Side-chain swaps in a minibinder against an MXAN-0049 immunity domain protein

The target is a bacterial protein annotated as containing an MXAN-0049 immunity protein domain. Its site consists mostly of loops, including those around P26, G58–G60, A119–D133 and Q152–N155, together with Y178 and the C-terminal residues.

Target sequence: MYYVMACSGPVPIAAMDQAPRLPGGPWFTGARIDIQVPQPLQYTLSSTYRGTPKAFYGPGVPLIRNDLVGALREAGVDNFELFDAVLKDPVTGQERHDYKAFNVLGLVAAADMDKSQRAPINLESEMIDVFFDSLVIDASKTQGLLMFRLAQSVNAIIVHERVKQAVEKQGVPGMVFYKPEDWSG

Starting binder, with 65 residues and three helices: GLTPREEHIAEAKANAELYFDKYGIPKDPKSPELKERLKEVLEGPEISEDERIDLFKYTQVYINH

Co-folded model of the target and the binder:
């Protein structure tokens, strides 16, 4: 059984104001980053939206906290890359070093396009080709991976139930695992 | 409490509003100004490809739910 992995902090959450931009390409392709990445990558928390920092930030260059990395490794996930990062709080001046930039290796077309519920795109932009109102994963297409990016919706990180169980056992705060039918994106 | 579906929708809407604040997008989901400004941001040079995809999809949830 597969889930969409997200991190829903309590409200208010500590939002991200600035994340680094990639020289040489996006971090949603499932491919190795083969260029030299300037490290540590610099992330800045919002001065306005204060709260509990999330274990995982997906927008921009993804950022992951070390406890979540530990849980992924305990589950047997090995298809990702980490890069040094610093997370700065502009209000307190504090820097955190317990986060890494995070690149998922594996872009997998595992959506069951016949059984998934698609919705009309009602924005005047040719940005995306698919918007799911409800998702069905075809387990025969997951290649046995415990974690991957969904090729039909690259902002979704899909994980096996084993990963969900490991993260919950570790008690990583704020992690949410949506059944694909409950997810829209 | 919220159902899991409702929690997901609430999270997506909250993320949309964070992007709206970041890029100066009006929050009225029925306003033509939202769609106009959103198009400018999505097609402009200031947003990364990762953020562009997220902004588009969170906004779809925001205006549809």
């Amino acid at each position: 059984m597969y889930y969409v992995m997200a991190c829903s902090g309590p409200v208010p959450i500590a939002a991200m104001d600035q994340a680094p931009r990639l020289p040489g390409g996006p971090w949603f392709t499932g491919a190795r980053i083969d260029i030299q990445v300037p490290q540590p990558l610099q992330y800045t928390l919002s001065s306005t939206y204060r709260g509990t920092p999330k274990a995982f930030y997906g927008p921009g260059v993804p950022l992951i906290r070390n406890d979540l990395v530990g849980a992924l490794r305990e589950a047997g996930v090995d298809n990702f890359e980490l890069f040094d990062a610093v997370l700065k709080d502009p209000v307190t001046g504090q820097e955190r070093h317990d986060y890494k930039a995070f690149n998922v290796l594996g872009l997998v077309a595992a959506a069951d396009m016949d059984k998934s519920q698609r919705a009309p795109i009602n924005l005047e932009s040719e940005m995306i080709d698919v918007f799911f109102d409800s998702l069905v994963i075809d387990a025969s297409k997951t290649q046995g991976l415990l974690m991957f990016r969904l090729a039909q919706s690259v902002n979704a990180i899909i994980v096996h139930e084993r990963v969900k169980q490991a993260v919950e056992k570790q008690g990583v705060p704020g992690m949410v695992f949506y059944k694909p039918e409950d997810w829209s994106g | 409490g919220l159902t899991p579906r409702e929690e997901h929708i609430a999270e997506a809407k909250a993320n949309a509003e964070l992007y709206f604040d970041k890029y100066g997008i009006p929050k009225d989901p029925k306003s033509p100004e939202l769609k106009e400004r959103l198009k400018e941001v999505l097609e402009g040079p200031e947003i990364s490809e990762d953020e562009r995809i997220d902004l588009f999809k969170y906004t779809q949830v925001y205006i549809n739910h």

Every structure and effect here comes from computation, with no laboratory measurement. Each mutant is made from and compared with the baseline, the best design so far. Swaps always refer to binder residues.

The first swap, E11I, replaces a helix 1 glutamate that rests on target S8 and hydrogen-bonds to target Y178. Predicted binding is greatly reduced. The mutant cannot be placed reliably on the target, perhaps because isoleucine lacks the hydrogen bond and its β-branched shape suits the helix poorly.

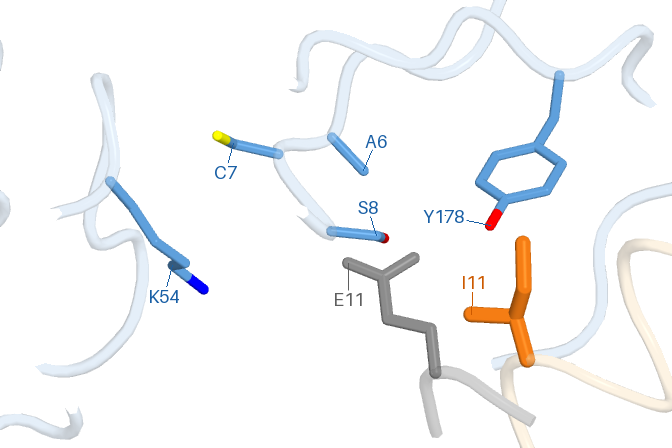
E11I near target S8 and Y178, with the old side chain gray, the new one orange and target residues blue. Throughout, dashed lines are the polar contacts of just the one model drawn; a bond that most other predictions lack is treated as absent in the text.

S48A alters the loop just before helix 3, where serine only grazes target R21 and G60. The swap is expected to reduce affinity. Alanine lies against R21, but binder H8 loses target Y178 and binder R52 loses target M127. Serine may cap the start of the helix, which alanine cannot do.

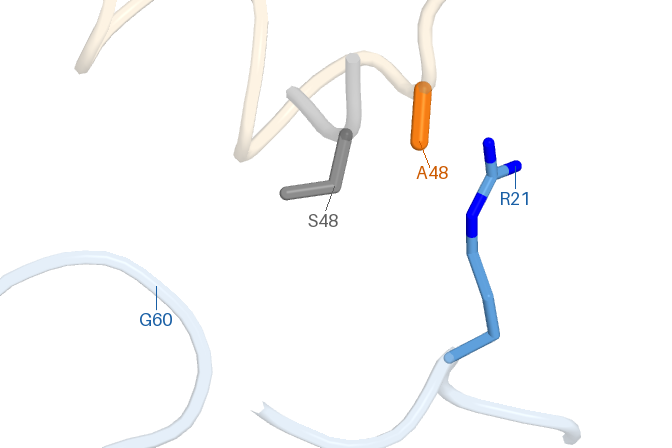
S48A beside target R21 and G60.

The next mutant combines H8V and F56V. H8, in helix 1, sits against target Y178, W183 and S184 and hydrogen-bonds to the S184 backbone. F56, in helix 3, covers target I121, L123, S125 and I128. Predicted binding falls sharply, and no dependable binding mode emerges. Valine may be too short at either position, but the effects cannot be separated.

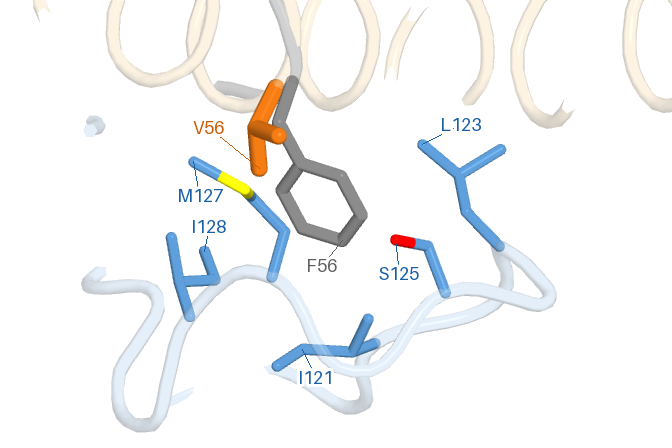
F56V near target I121, L123 and I128, with the mutant laid onto the earlier design's pose.

D50Y and V61I both lie in helix 3, where D50 touches target F28 and G60, and V61 touches target F131. The pair is expected to enhance affinity and becomes the baseline. Y50 spreads over target P26, F28, G58–G60 and N155 and hydrogen-bonds to the G58 backbone, while I61 adds target S184. A ring plausibly suits this proline- and glycine-rich surface better than a carboxylate, though either swap could carry the gain.

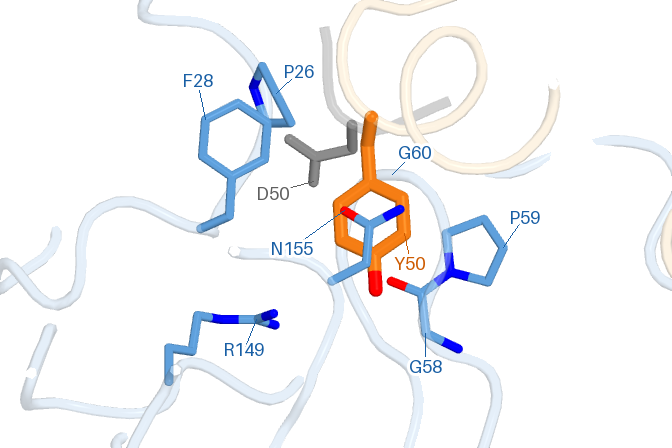
D50Y among target P26, F28, G58–G60 and N155.

I47M is paired with K57N. I47, in the loop, brushes target R21, whereas K57, in helix 3, lies along target F131 and G185 and hydrogen-bonds to target S153. A large reduction in affinity is predicted. M47 remains peripheral, and N57 makes only glancing contacts. Losing lysine's reach is the likelier cause, although it is not tested alone.

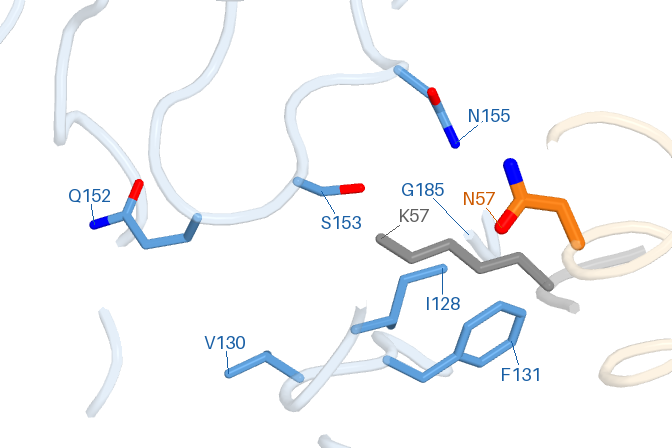
K57N near target F131, S153 and G185.

K35E reverses a charge in helix 2, where lysine makes only faint contact with target N122 and L123. Predicted binding is strongly reduced. Glutamate settles against L123, while binder P4 loses target D182 and the binder P45 backbone loses its hydrogen bond to target R21. These changes hardly explain so large an effect, though repulsion from acidic target residues may contribute.

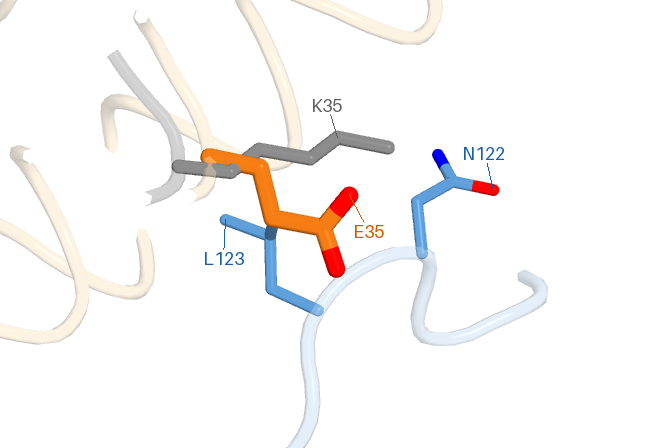
K35E beside target N122 and L123.

L38W enlarges a helix 2 residue that leans on target L123. Predicted binding is essentially unchanged, and the baseline keeps leucine. Tryptophan meets the same L123, suggesting that the extra bulk fits but finds little more to cover.

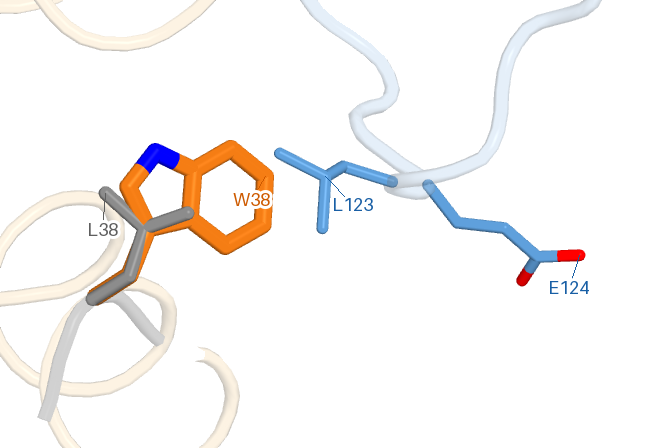
L38W beside target L123 and E124.

In helix 1, E7V replaces a glutamate at the fringe of target Y178. This mutant is expected to reduce affinity. Valine only skims target S8, binder R5 loses its salt bridge to target D133, and binder E11 loses its hydrogen bond to Y178. A β-branched residue may unsettle the helix that presents these neighbors.

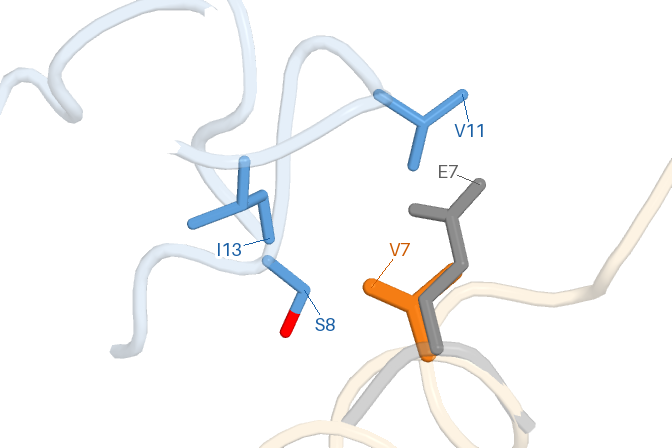
E7V near target S8, V11 and I13, with the old binder laid onto the new pose.

S48E and I61V come together, changing the loop serine near target R21 and G60 and the isoleucine on target F131 and S184. Predicted binding is reduced. E48 finds no lasting partner, and V61 keeps F131 but loses S184. Poorer helix capping, the shorter side chain at 61, or both could be responsible.

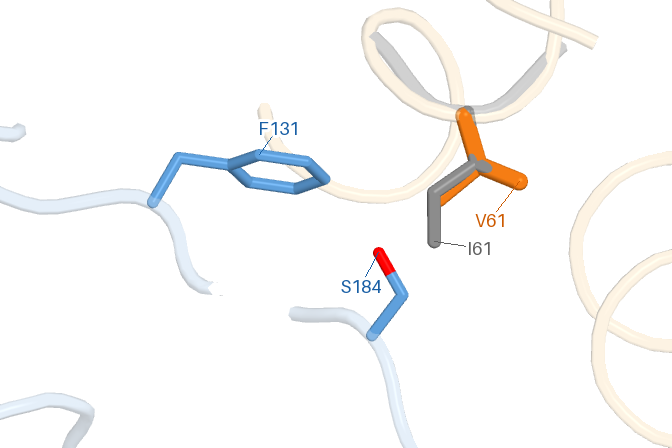
I61V beside target F131 and S184.

I61W puts a large ring system where isoleucine meets target F131 and S184. The swap is expected to reduce affinity severely. No trustworthy complex is modelled, probably because a space that accepts valine and isoleucine is too tight for tryptophan.

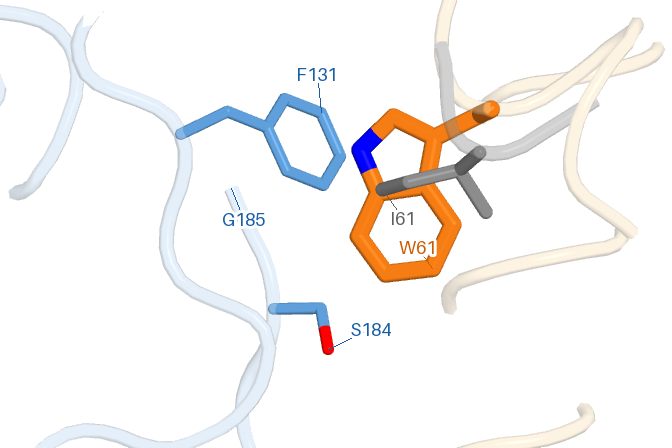
I61W near target F131, S184 and G185.

E11L revisits the glutamate that touches target S8 and hydrogen-bonds to target Y178. Predicted binding is reduced. Leucine keeps the S8 contact but cannot form the bond. Since both nonpolar replacements fall below their baselines, the polar tip probably matters, while the milder loss with leucine may reflect its better fit in a helix.

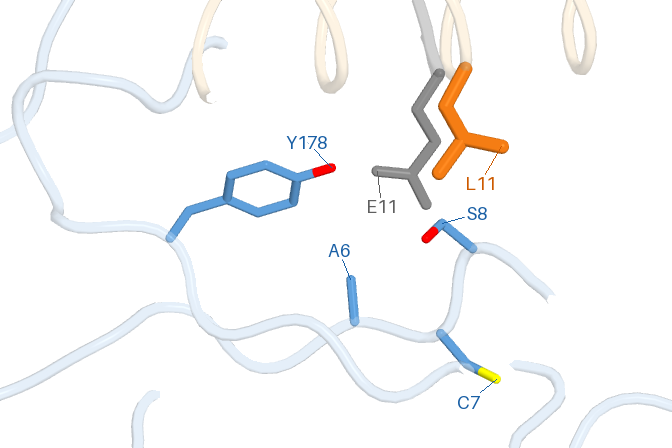
E11L near target S8 and Y178.

F56L trims the phenylalanine lying across target I121, L123, S125 and I128. Predicted binding is improved, and this mutant becomes the baseline. Leucine gives up I121, keeps the others and adds target M127. A flexible aliphatic side chain may nest in this largely nonpolar loop better than a flat ring.

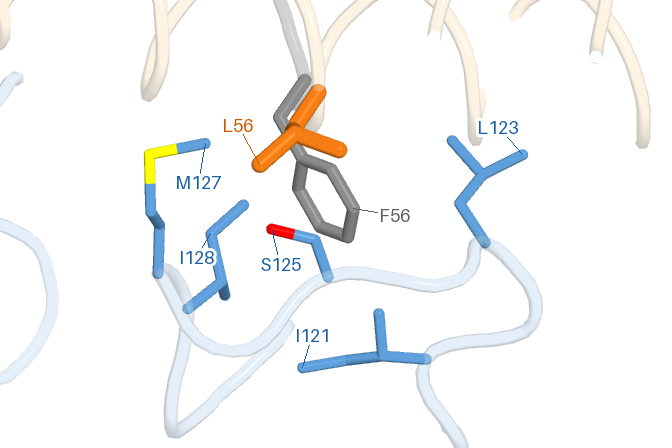
F56L among target I121, L123, S125, M127 and I128.

L42M and R52Y change a helix 2 residue with no persistent target contact and a helix 3 arginine resting on target M127. Together they are expected to reduce affinity. M42 stays off the target, and Y52 keeps M127 while hydrogen-bonding to target S125. However, binder E49 and Y50 both lose target F28, so the new bond may come at the cost of neighboring packing. Neither swap can be singled out.

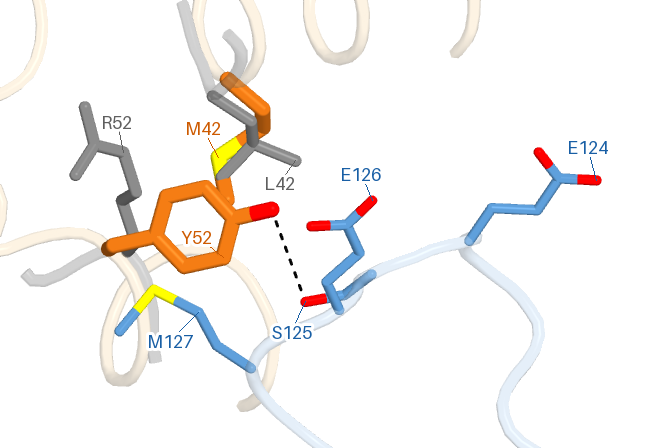
R52Y and L42M, shown with target E124, S125, E126 and M127.

S48D replaces the loop serine, which now rests against target R21. The swap is expected to enhance affinity and is carried into the baseline. D48 contacts target P26, and binder Y50 gains P26 packing and a backbone hydrogen bond to target N155. Aspartate and serine cap helices well, unlike alanine and glutamate, so a better-seated helix 3 would fit all the variants at this position.

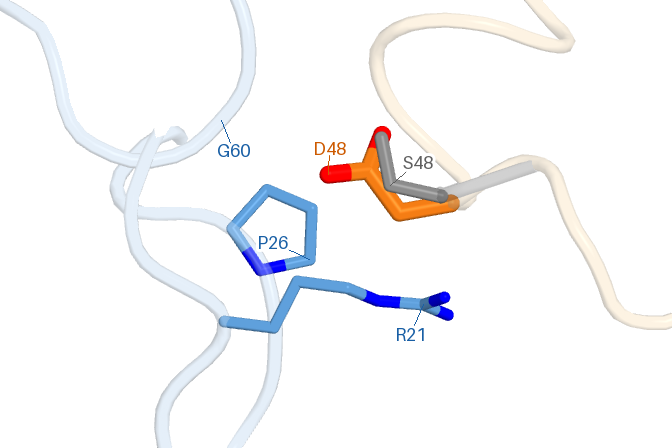
S48D near target R21, P26 and G60.

E49Q removes the charge from a helix 3 glutamate lying on target P26 and F28. Predicted binding is reduced. Glutamine retains only P26, and binder D48 loses its own contact with that proline. The negative charge may stabilize the helix's first turn and thereby position both residues.

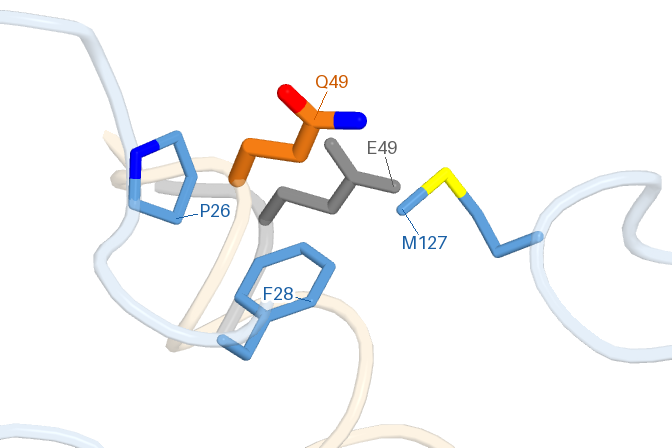
E49Q near target P26, F28 and M127.

Q60H alters a helix 3 glutamine that hydrogen-bonds to the backbone of target P120 and N122 and sits against target I121 and F131. Predicted binding stays about the same, and glutamine is retained. Histidine preserves the packing without the hydrogen bonds, suggesting that filling this space matters more than those bonds.

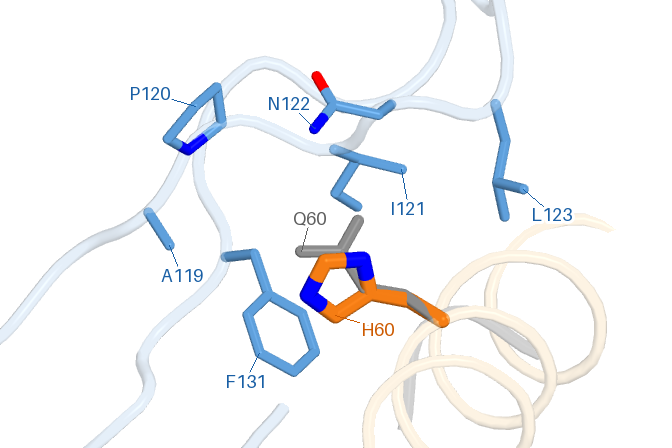
Q60H among target P120, I121, N122 and F131.

H8E is combined with Y50A. H8 contacts target Y178, W183 and S184, while Y50 covers target P26, F28, G58–G60 and N155. The mutant is expected to reduce affinity greatly. The binder shifts on the target: E8 touches target S8 and hydrogen-bonds to Y178 but leaves W183 and S184, and A50 keeps only F28. Both rings probably help seat the binder, though their shares are unresolved.

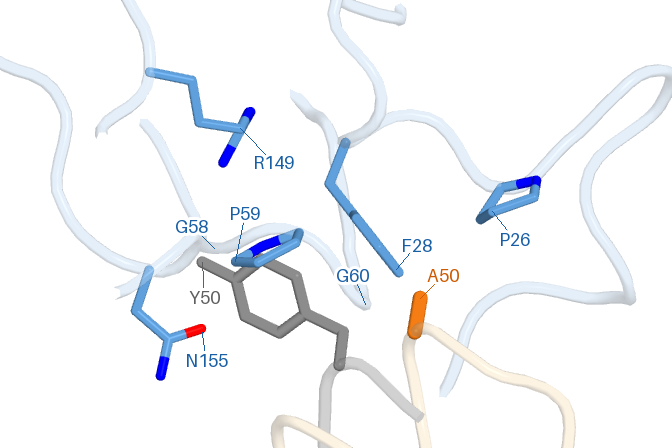
Y50A near target P26, F28, G58–G60 and N155.

The best design overall carries S48D, D50Y, F56L and V61I. Its interface is modelled with confidence, and its predicted binding is greatly improved over the start.

Final binder: GLTPREEHIAEAKANAELYFDKYGIPKDPKSPELKERLKEVLEGPEIDEYERIDLLKYTQIYINH

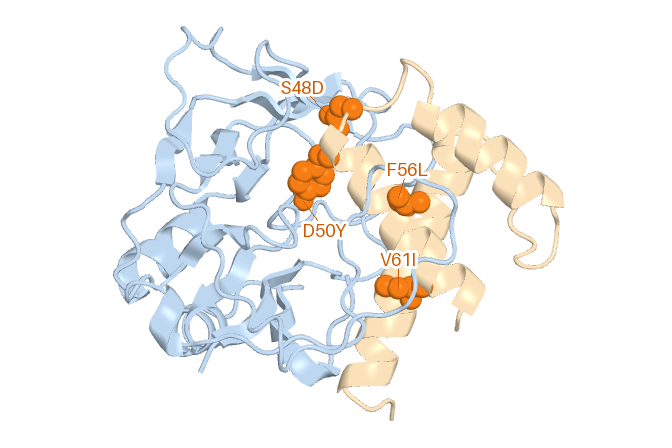
The final complex, with the target pale blue, the binder pale orange and side chains that differ from the start as orange spheres.

The predictions favor a binder that lays helix 3 across the target's loops. There they prefer an aromatic residue at 50 over target P26, F28 and G58–G60, leucine at 56 against target L123, M127 and I128, a long lysine at 57 reaching target S153, and a medium-sized aliphatic residue at 61 beside target F131. Support for positions 50 and 57, and for isoleucine over valine at 61, comes only from paired swaps. Acidic D48 and E49 are favored at the start of this helix. In helix 1, the models favor glutamate at 11 for target Y178 and, again on paired evidence, histidine at 8 against target W183 and S184.

Tryptophan at 38 and histidine at 60 are tolerated without predicted benefit. The predictions disfavor tryptophan at 61, nonpolar residues at 11, alanine at 48, glutamine at 49, valine at 7 and glutamate at 35. The last two show that even a residue with little direct contact can matter to predicted binding.